Biochemist: The target is a DUF7674 domain-containing protein from Devosia: MTIARKTMFEPLIETLPGFRPMREAFVEKWTGNAHNHFEAPGDLPEYLLLGDLARWLIDLLNAGSVEDVRSALVVVDRWLLEGDHYVQEAAMLGFIETLQNNIEDDQTRQRFFDLLGPEGQHWWKKLDRFWTKGEHLVDERKLPAEKQATWTISQVVNIPLWRAGRKRDGAEDE

The starting minibinder is: MSLTEKVEEFKEELLDKAEEYLEENGHPAKGMRKFSNEVAEEFGEEQGANPDVTEVYKSTAKRVWFHIAREEQELE

Predicted complex (target, then binder):
Amino acid sequence: MTIARKTMFEPLIETLPGFRPMREAFVEKWTGNAHNHFEAPGDLPEYLLLGDLARWLIDLLNAGSVEDVRSALVVVDRWLLEGDHYVQEAAMLGFIETLQNNIEDDQTRQRFFDLLGPEGQHWWKKLDRFWTKGEHLVDERKLPAEKQATWTISQVVNIPLWRAGRKRDGAEDE
Amino acid sequence: MSLTEKVEEFKEELLDKAEEYLEENGHPAKGMRKFSNEVAEEFGEEQGANPDVTEVYKSTAKRVWFHIAREEQELE
């Protein structure tokens, strides 16, 4: 069963009830005035909410609430494993990247990495290599074995300019 | 213009500027995040956006780059 955007937060709220008021404040913020206003729930910038979650979990870890952090990270691991494309991307770019950008010391970074599940650890490493070395974000584990042999971890991804131009020519991602 | 429409306009401007960036740099590297944030900040400033809306543009830029970096999985 695929985890969808509409329902992705319910398991998190069950595990970490303090997330509910955070989500409620986020919804109010983005539906409440003409300048910050999204008309449809499907348009809300939930990547930003996941960034707020990441910062909150850092605070919990620093306060010694390790089991709460561990429980939340099980949910994040499920998003990465069982989520649709939106849910997976939100977990990677909203949550994991915010962790990487907001943890200042190597010990805390290693601690958080160790608490991640297998999918979280996999994508942490790929995101780190993407941003530092320009390596691709294709999940090699999902490629045919023949293609996996041609996708080495050390290859630098050169994103062709025609991909950006193709998006402009009406190739929709619907 | 709605915020949804402004986000779509931002995506088009980002792609136009990214064409030039990739020609000069050849691949996504450390500077790509800074470049994307600068484009988002400039667009937000031109639109009179508050800081929260500018963060939406920055988040959108990361999504665009992510899609470009994964396009081979989605072209079929």
């Amino acid at each position: 069963m695929t985890i969808a955007r509409k329902t992705m937060f319910e398991p998190l709220i069950e595990t970490l009830p303090g997330f509910r008021p955070m989500r409620e404040a986020f919804v109010e913020k983005w539906t409440g005035n003409a300048h910050n206003h999204f008309e449809a729930p499907g348009d809300l910038p939930e990547y930003l909410l996941l960034g707020d979650l990441a910062r909150w979990l850092i605070d919990l870890l620093n306060a010694g609430s390790v089991e709460d952090v561990r429980s939340a990270l099980v949910v994040v691991d499920r998003w990465l494993l069982e989520g649709d494309h939106y849910v997976q991307e939100a977990a990677m770019l909203g949550f994991i990247e915010t962790l990487q950008n907001n943890i200042e010391d190597d010990q805390t970074r290693q601690r958080f990495f160790d608490l991640l599940g297998p999918e979280g650890q996999h994508w942490w490493k790929k995101l780190d290599r993407f941003w530092t070395k320009g390596e691709h974000l294709v999940d090699e584990r999902k490629l045919p074995a023949e293609k996996q042999a041609t996708w080495t971890i050390s290859q630098v991804v050169n994103i062709p300019l025609w991909r950006a131009g193709r998006k402009r020519d009406g190739a929709e991602d619907e | 213009m709605s915020l949804t429409e402004k986000v779509e306009e931002f995506k088009e401007e980002l792609l136009d500027k990214a064409e030039e960036y990739l020609e000069e740099n050849g691949h996504p590297a450390k500077g790509m995040r800074k470049f994307s944030n600068e484009v988002a900040e400039e667009f937000g400033e031109e639109q009179g956006a508050n800081p929260d809306v500018t963060e939406v543009y920055k988040s959108t830029a990361k999504r665009v780059w992510f899609h470009i970096a994964r396009e081979e999985q989605e072209l079929e």

Structural biologist: Every structure and binding outcome here comes from computation rather than experiment.

Biochemist: Binder W65, in helix 3, grazes target I159. Is W65R positive, negative or null for predicted affinity?

Structural biologist: Positive, most likely, so this mutant becomes the parent sequence. R65 only brushes target W131, but the binder shifts, bringing its A29 against that tryptophan and its S59 against target L48. The benefit may come from this repositioning.

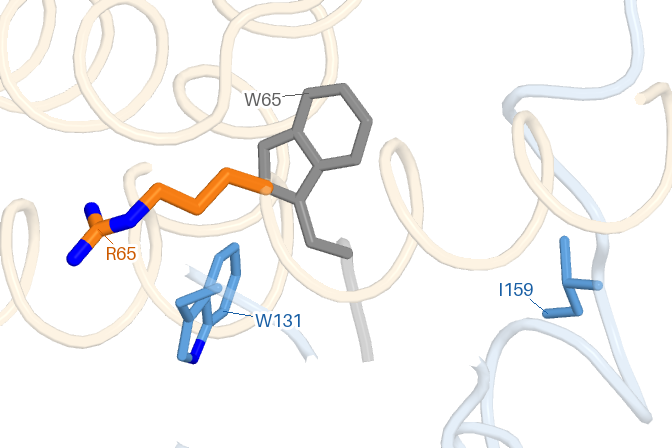
W65R near target W131 and I159, with the old side chain gray, the new one orange and target residues blue. Only one of the repeated predictions is pictured each time, with dashes for its possible hydrogen bonds; the description keeps to bonds found in a majority of the models.

Biochemist: E19 in binder helix 1 forms a salt bridge with target R168. Does E19V send predicted binding up, down or nowhere?

Structural biologist: Sharply down. Valine finds no stable partner, probably because it lacks both reach and a polar tip.

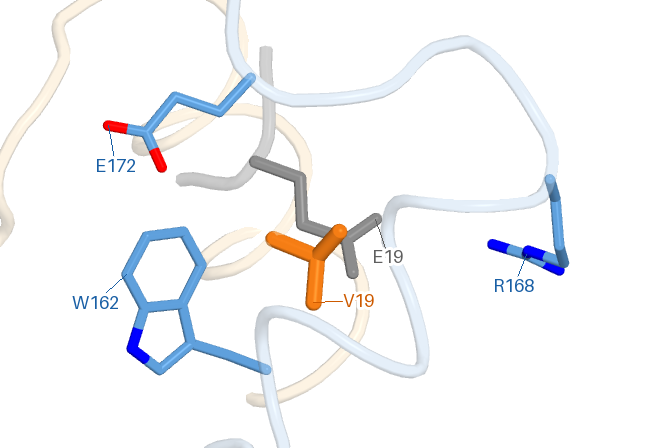
E19V with target W162, R168 and E172.

Biochemist: In binder helix 3, R65 brushes target W131 and H67 has no lasting contact. Does R65W/H67F favour or disfavour the complex?

Structural biologist: The prediction disfavours it. W65 meets target I153 and F67 meets W162, but binder S59 leaves target L48. Undoing the earlier edit may contribute, though phenylalanine could share the blame.

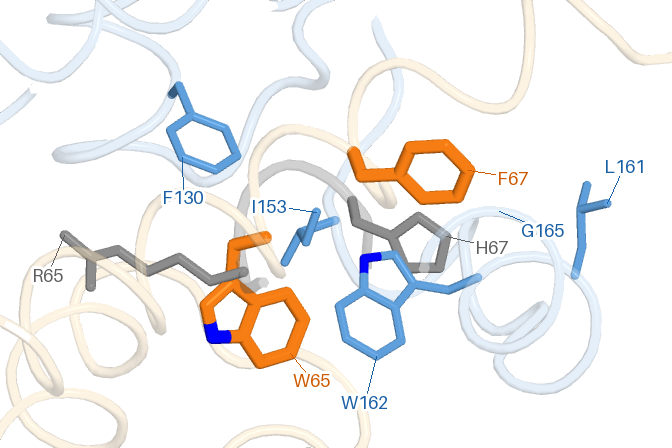
R65W/H67F near target I153 and W162, with the old binder overlaid on the new pose.

Biochemist: Binder loop residue N50 hydrogen-bonds to target N36. How well does the N50F mutant bind?

Structural biologist: Far less well, by prediction. No reliable pose emerges, so contacts can't explain it, though the ring may be too bulky here.

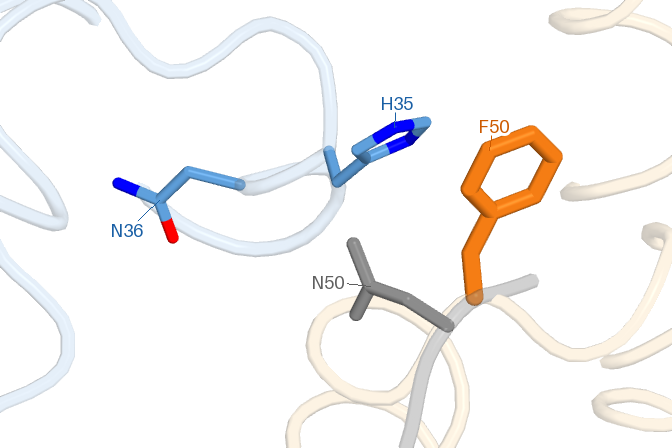
N50F with target H35 and N36.

Biochemist: N50T/Q73T changes that same asparagine and a helix 3 glutamine resting on target H136. What's it likely to do?

Structural biologist: Little to predicted binding, so the parent sequence stays. T73 still rests on target H136, while T50 merely skims N36, suggesting the loop's hydrogen bond is dispensable.

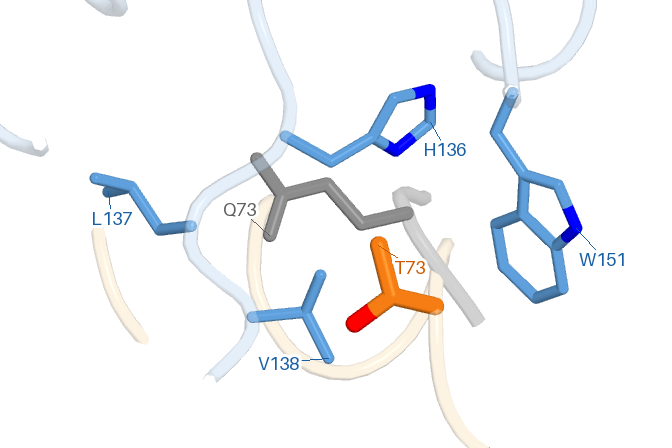
Q73T near target H136 and L137, with the old binder overlaid on the new pose.

Biochemist: S2, in the binder's opening loop, lightly touches target E39. If the parent sequence acquires S2N, which way does binding move?

Structural biologist: It's predicted to stay flat, and the edit isn't kept. Asparagine hydrogen-bonds to target E39, but losses elsewhere, including packing on target W131 and L48, may offset that.

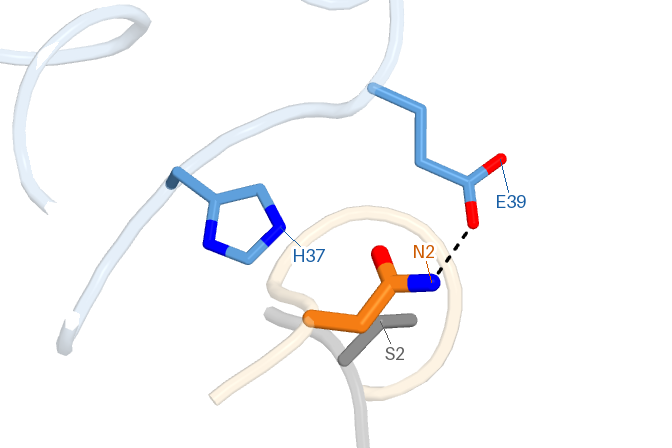
S2N with target H37 and E39.

Biochemist: Binder E23, in helix 1, has no stable partner. D52, in helix 3, lies against target K29 and W30, salt-bridging the lysine. How do you rate E23L/D52E?

Structural biologist: Negative for predicted affinity. E52 keeps those interactions and L23 remains unengaged, so the local contacts don't explain the decline.

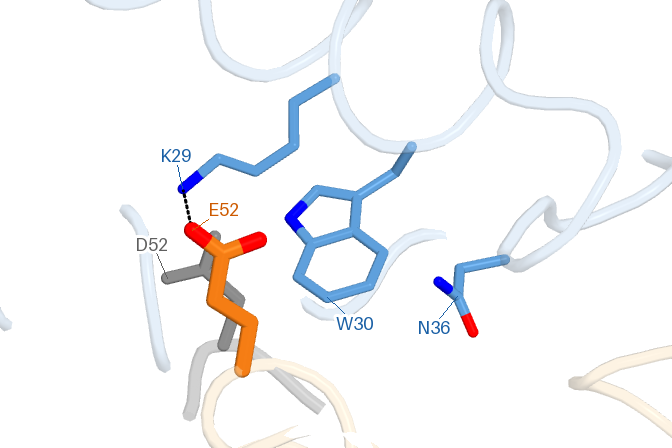
D52E with target K29, W30 and N36.

Biochemist: Binder L3, in helix 1, nestles against target W30 and F38, while Q73 meets target H136. Up, down or flat for L3F/Q73E?

Structural biologist: Far down, in the prediction. F3 keeps target F38 but loses W30, and E73 adds a hydrogen bond to target L137's backbone. The ring may fit poorly, but the new charge could also matter.

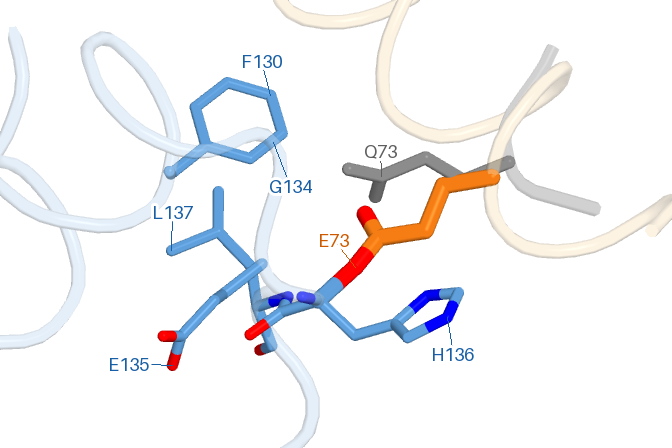
Q73E with target E135, H136 and L137.

Biochemist: Binder E19 pairs with target R168, and A29, in helix 2, touches target W131. Does E19R/A29V favour or disfavour the complex?

Structural biologist: It's predicted to favour it, and both edits join W65R in the parent sequence. R19 lies on target W162 and hydrogen-bonds to L161's backbone, while V29 covers target F130 and W131. Arginine suits an aromatic face beside a backbone carbonyl, and valine adds nonpolar surface, so either could help.

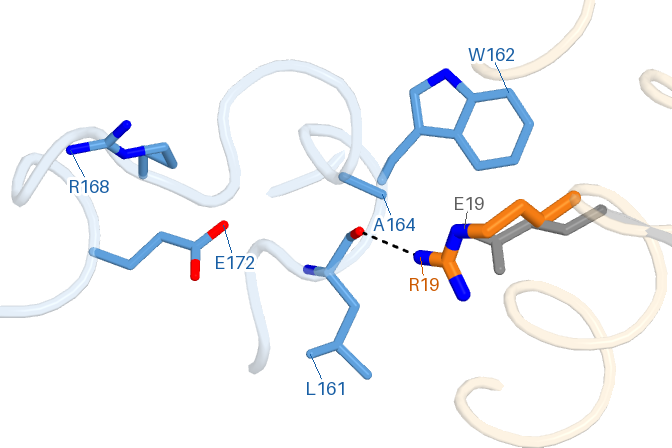
E19R with target L161, W162 and R168.

Biochemist: Binder E12, in helix 1, makes no regular contact. R63, in helix 3, leans on target Y47 and salt-bridges E89. How well does E12Y/R63K bind?

Structural biologist: I'd expect much less well. Y12 finds no partner, and K63 touches target Y47, I153, V156 and V157 but loses the bridge. Extra packing perhaps can't replace arginine's pairing with the carboxylate, although neither edit is isolated.

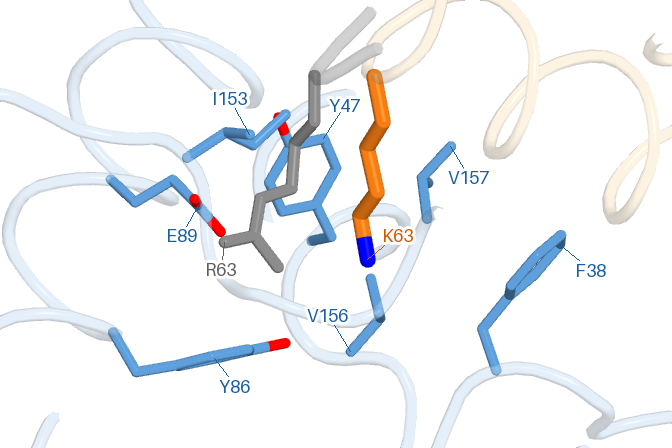
R63K with target Y47, E89, I153, V156 and V157.

Biochemist: M32, in binder helix 2, just reaches target W131. What's M32Q likely to do?

Structural biologist: Greatly diminish predicted binding. Glutamine packs against target W131, yet the pose moves and binder L3 loses target W30 and F38. A polar amide may suit this aromatic surface poorly.

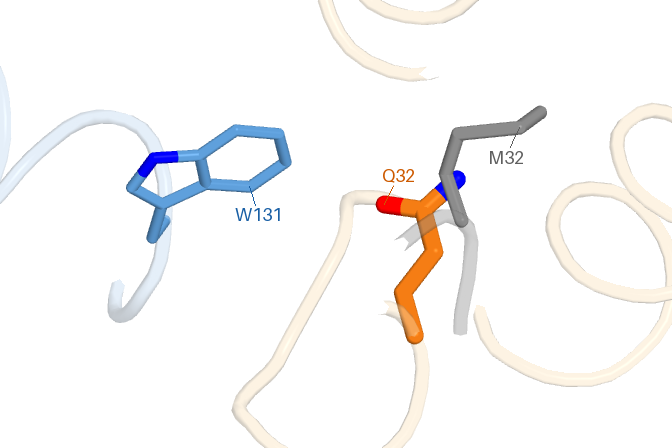
M32Q with target W131.

Biochemist: Binder L15, in helix 1, contacts target I153 and W162. F66, in helix 3, sits among target M92, L93, F130, W131 and L137. Where would L15Q/F66W move binding?

Structural biologist: Downward, as modelled. Q15 disengages, and W66 gains target L127 but loses F130 and W131. Both edits plausibly disturb hydrophobic packing, one through polarity and the other through bulk.

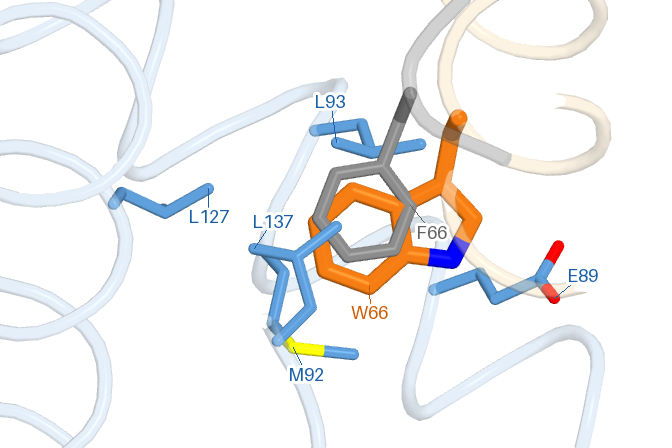
F66W among target M92, L93, L127 and L137, with the old binder overlaid on the new pose.

Biochemist: In binder helix 1, L3 now touches target W30, N36 and F38, and T4 hydrogen-bonds to target D43. Positive, negative or null for L3M/T4S?

Structural biologist: Null for predicted affinity, so neither is kept. M3 lies along target N36, H37 and F38, and S4 retains the hydrogen bond. A flexible nonpolar chain and a hydroxyl seem adequate substitutes.

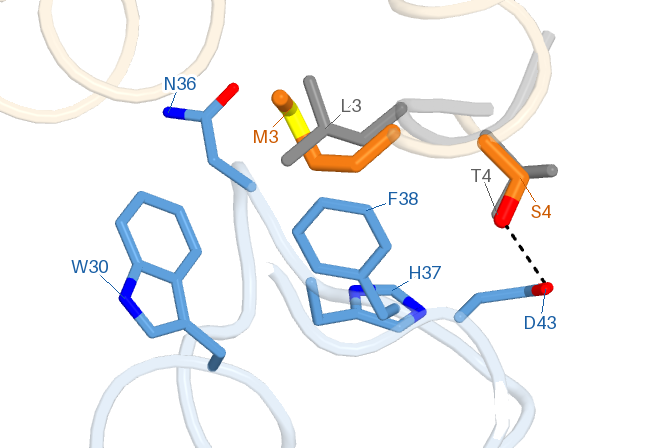
L3M/T4S with target W30, N36, H37, F38 and D43.

Biochemist: L3I/E72D alters that leucine and a helix 3 glutamate lying on target W162. Up, down or flat?

Structural biologist: Predicted binding falls steeply. I3 touches only target H37, and D72 has no lasting contact. Isoleucine's branching near the backbone or aspartate's shorter reach could be responsible.

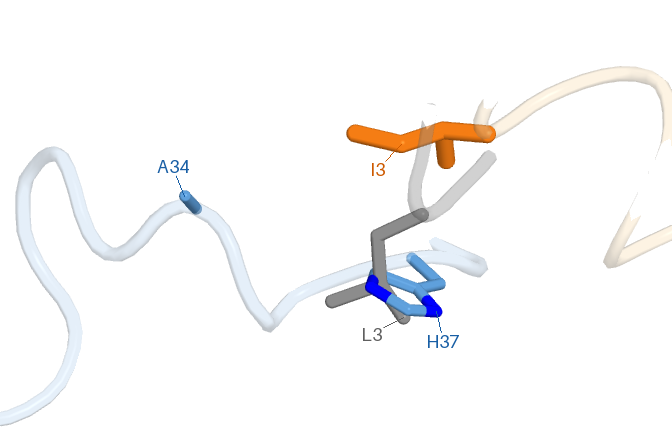
L3I near target A34 and H37, with the old binder overlaid on the new pose.

Biochemist: Binder L22, in helix 1, grazes target W162. K62, in helix 3, contacts target Y47 and hydrogen-bonds to T98. Is the complex favoured or disfavoured by L22Q/K62T?

Structural biologist: Disfavoured, in the model. Q22 has no partner, and T62 touches target Y47 and L93 but seems too short to reach T98. Either loss may count.

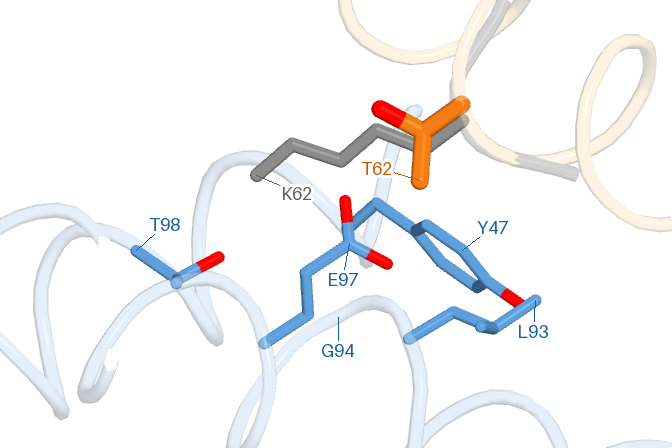
K62T with target Y47, L93 and T98.

Biochemist: Binder R33, in helix 2, lies on target W131 and hydrogen-bonds to N101. Q73 now touches target F130 and H136 and bonds to G134's backbone. How well does R33Q/Q73F bind?

Structural biologist: Less well, by prediction. Q33 keeps target W131 and switches its bond to E97, while F73 offers only a backbone bond to target H136. Losing the original polar links may hurt, but the effects can't be separated.

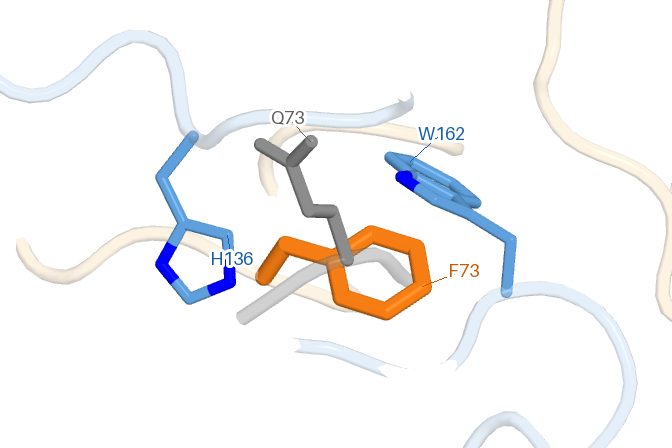
Q73F near target H136 and W162, with the old binder overlaid on the new pose.

Biochemist: I68, in binder helix 3, skims target I153 and W162. Which direction would I68M take binding?

Structural biologist: Downward, the prediction says. Methionine holds no contact, and binder L15 slips off target W162. Isoleucine may help seat neighbouring side chains.

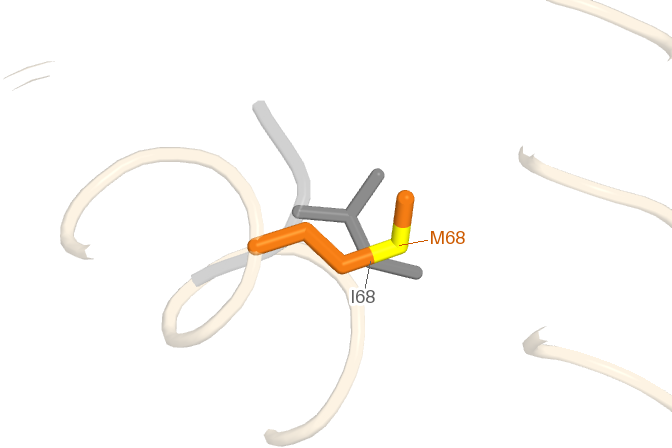
I68M with the old binder overlaid on the new pose and no target residue near enough to draw.

Biochemist: Binder R19 and E72 both rest on target W162, with R19 also bonding to target L161's backbone. How do you rate R19Y/E72P?

Structural biologist: Strongly negative for predicted affinity. Y19 moves to target I159 and R163 without that bond, and P72 disengages. Proline may also distort helix 3, since it lacks a backbone hydrogen-bond donor.

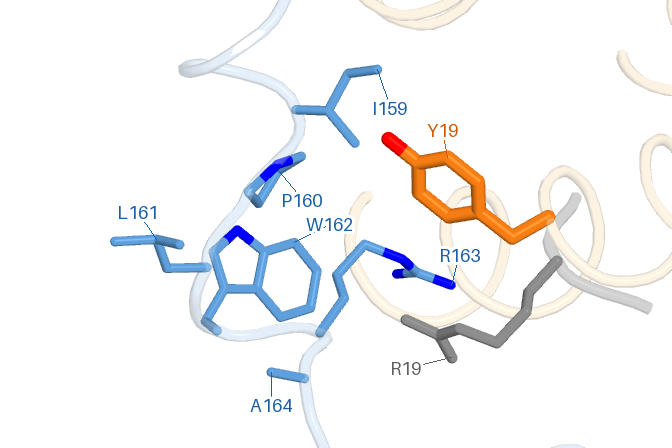
R19Y with target I159, L161, W162 and R163.

Biochemist: Which design is best overall?

Structural biologist: E19R/A29V/W65R, with a confidently modelled interface and far better predicted binding than the start: MSLTEKVEEFKEELLDKAREYLEENGHPVKGMRKFSNEVAEEFGEEQGANPDVTEVYKSTAKRVRFHIAREEQELE

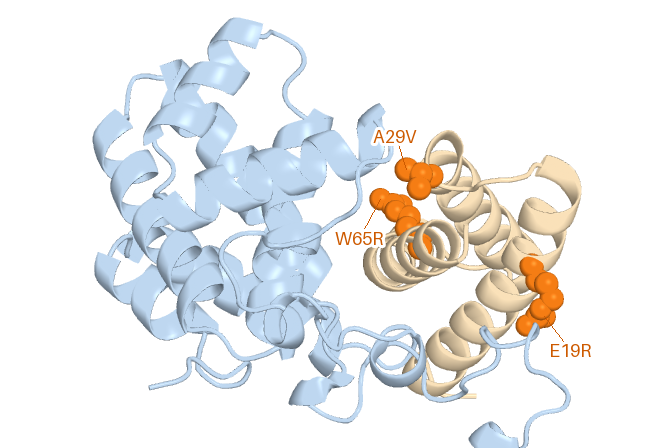
The final complex, with the target pale blue, the binder pale orange and the E19R/A29V/W65R side chains as orange spheres.

Biochemist: What does this target want from a binder?

Structural biologist: The predictions favour well-fitted nonpolar side chains on three patches: binder V29 and F66 on target F130 and W131, with binder M32 nearby; leucine or methionine at binder position 3 on target F38; and binder L15 on target I153 and W162, supported by binder I68.

Around these, they favour long polar side chains. Binder R19 reaches target L161's backbone, and binder R33, K62, R63 and R65 pair with target N101, T98, E89 and E97, respectively. A small hydroxyl at binder position 4 suits target D43.

Single edits argue against valine at binder position 19, glutamine at 32, phenylalanine at 50 and methionine at 68. More tentatively, paired edits argue against phenylalanine or isoleucine at 3, shortening 62 or 63, enlarging 66, and aspartate or proline at 72.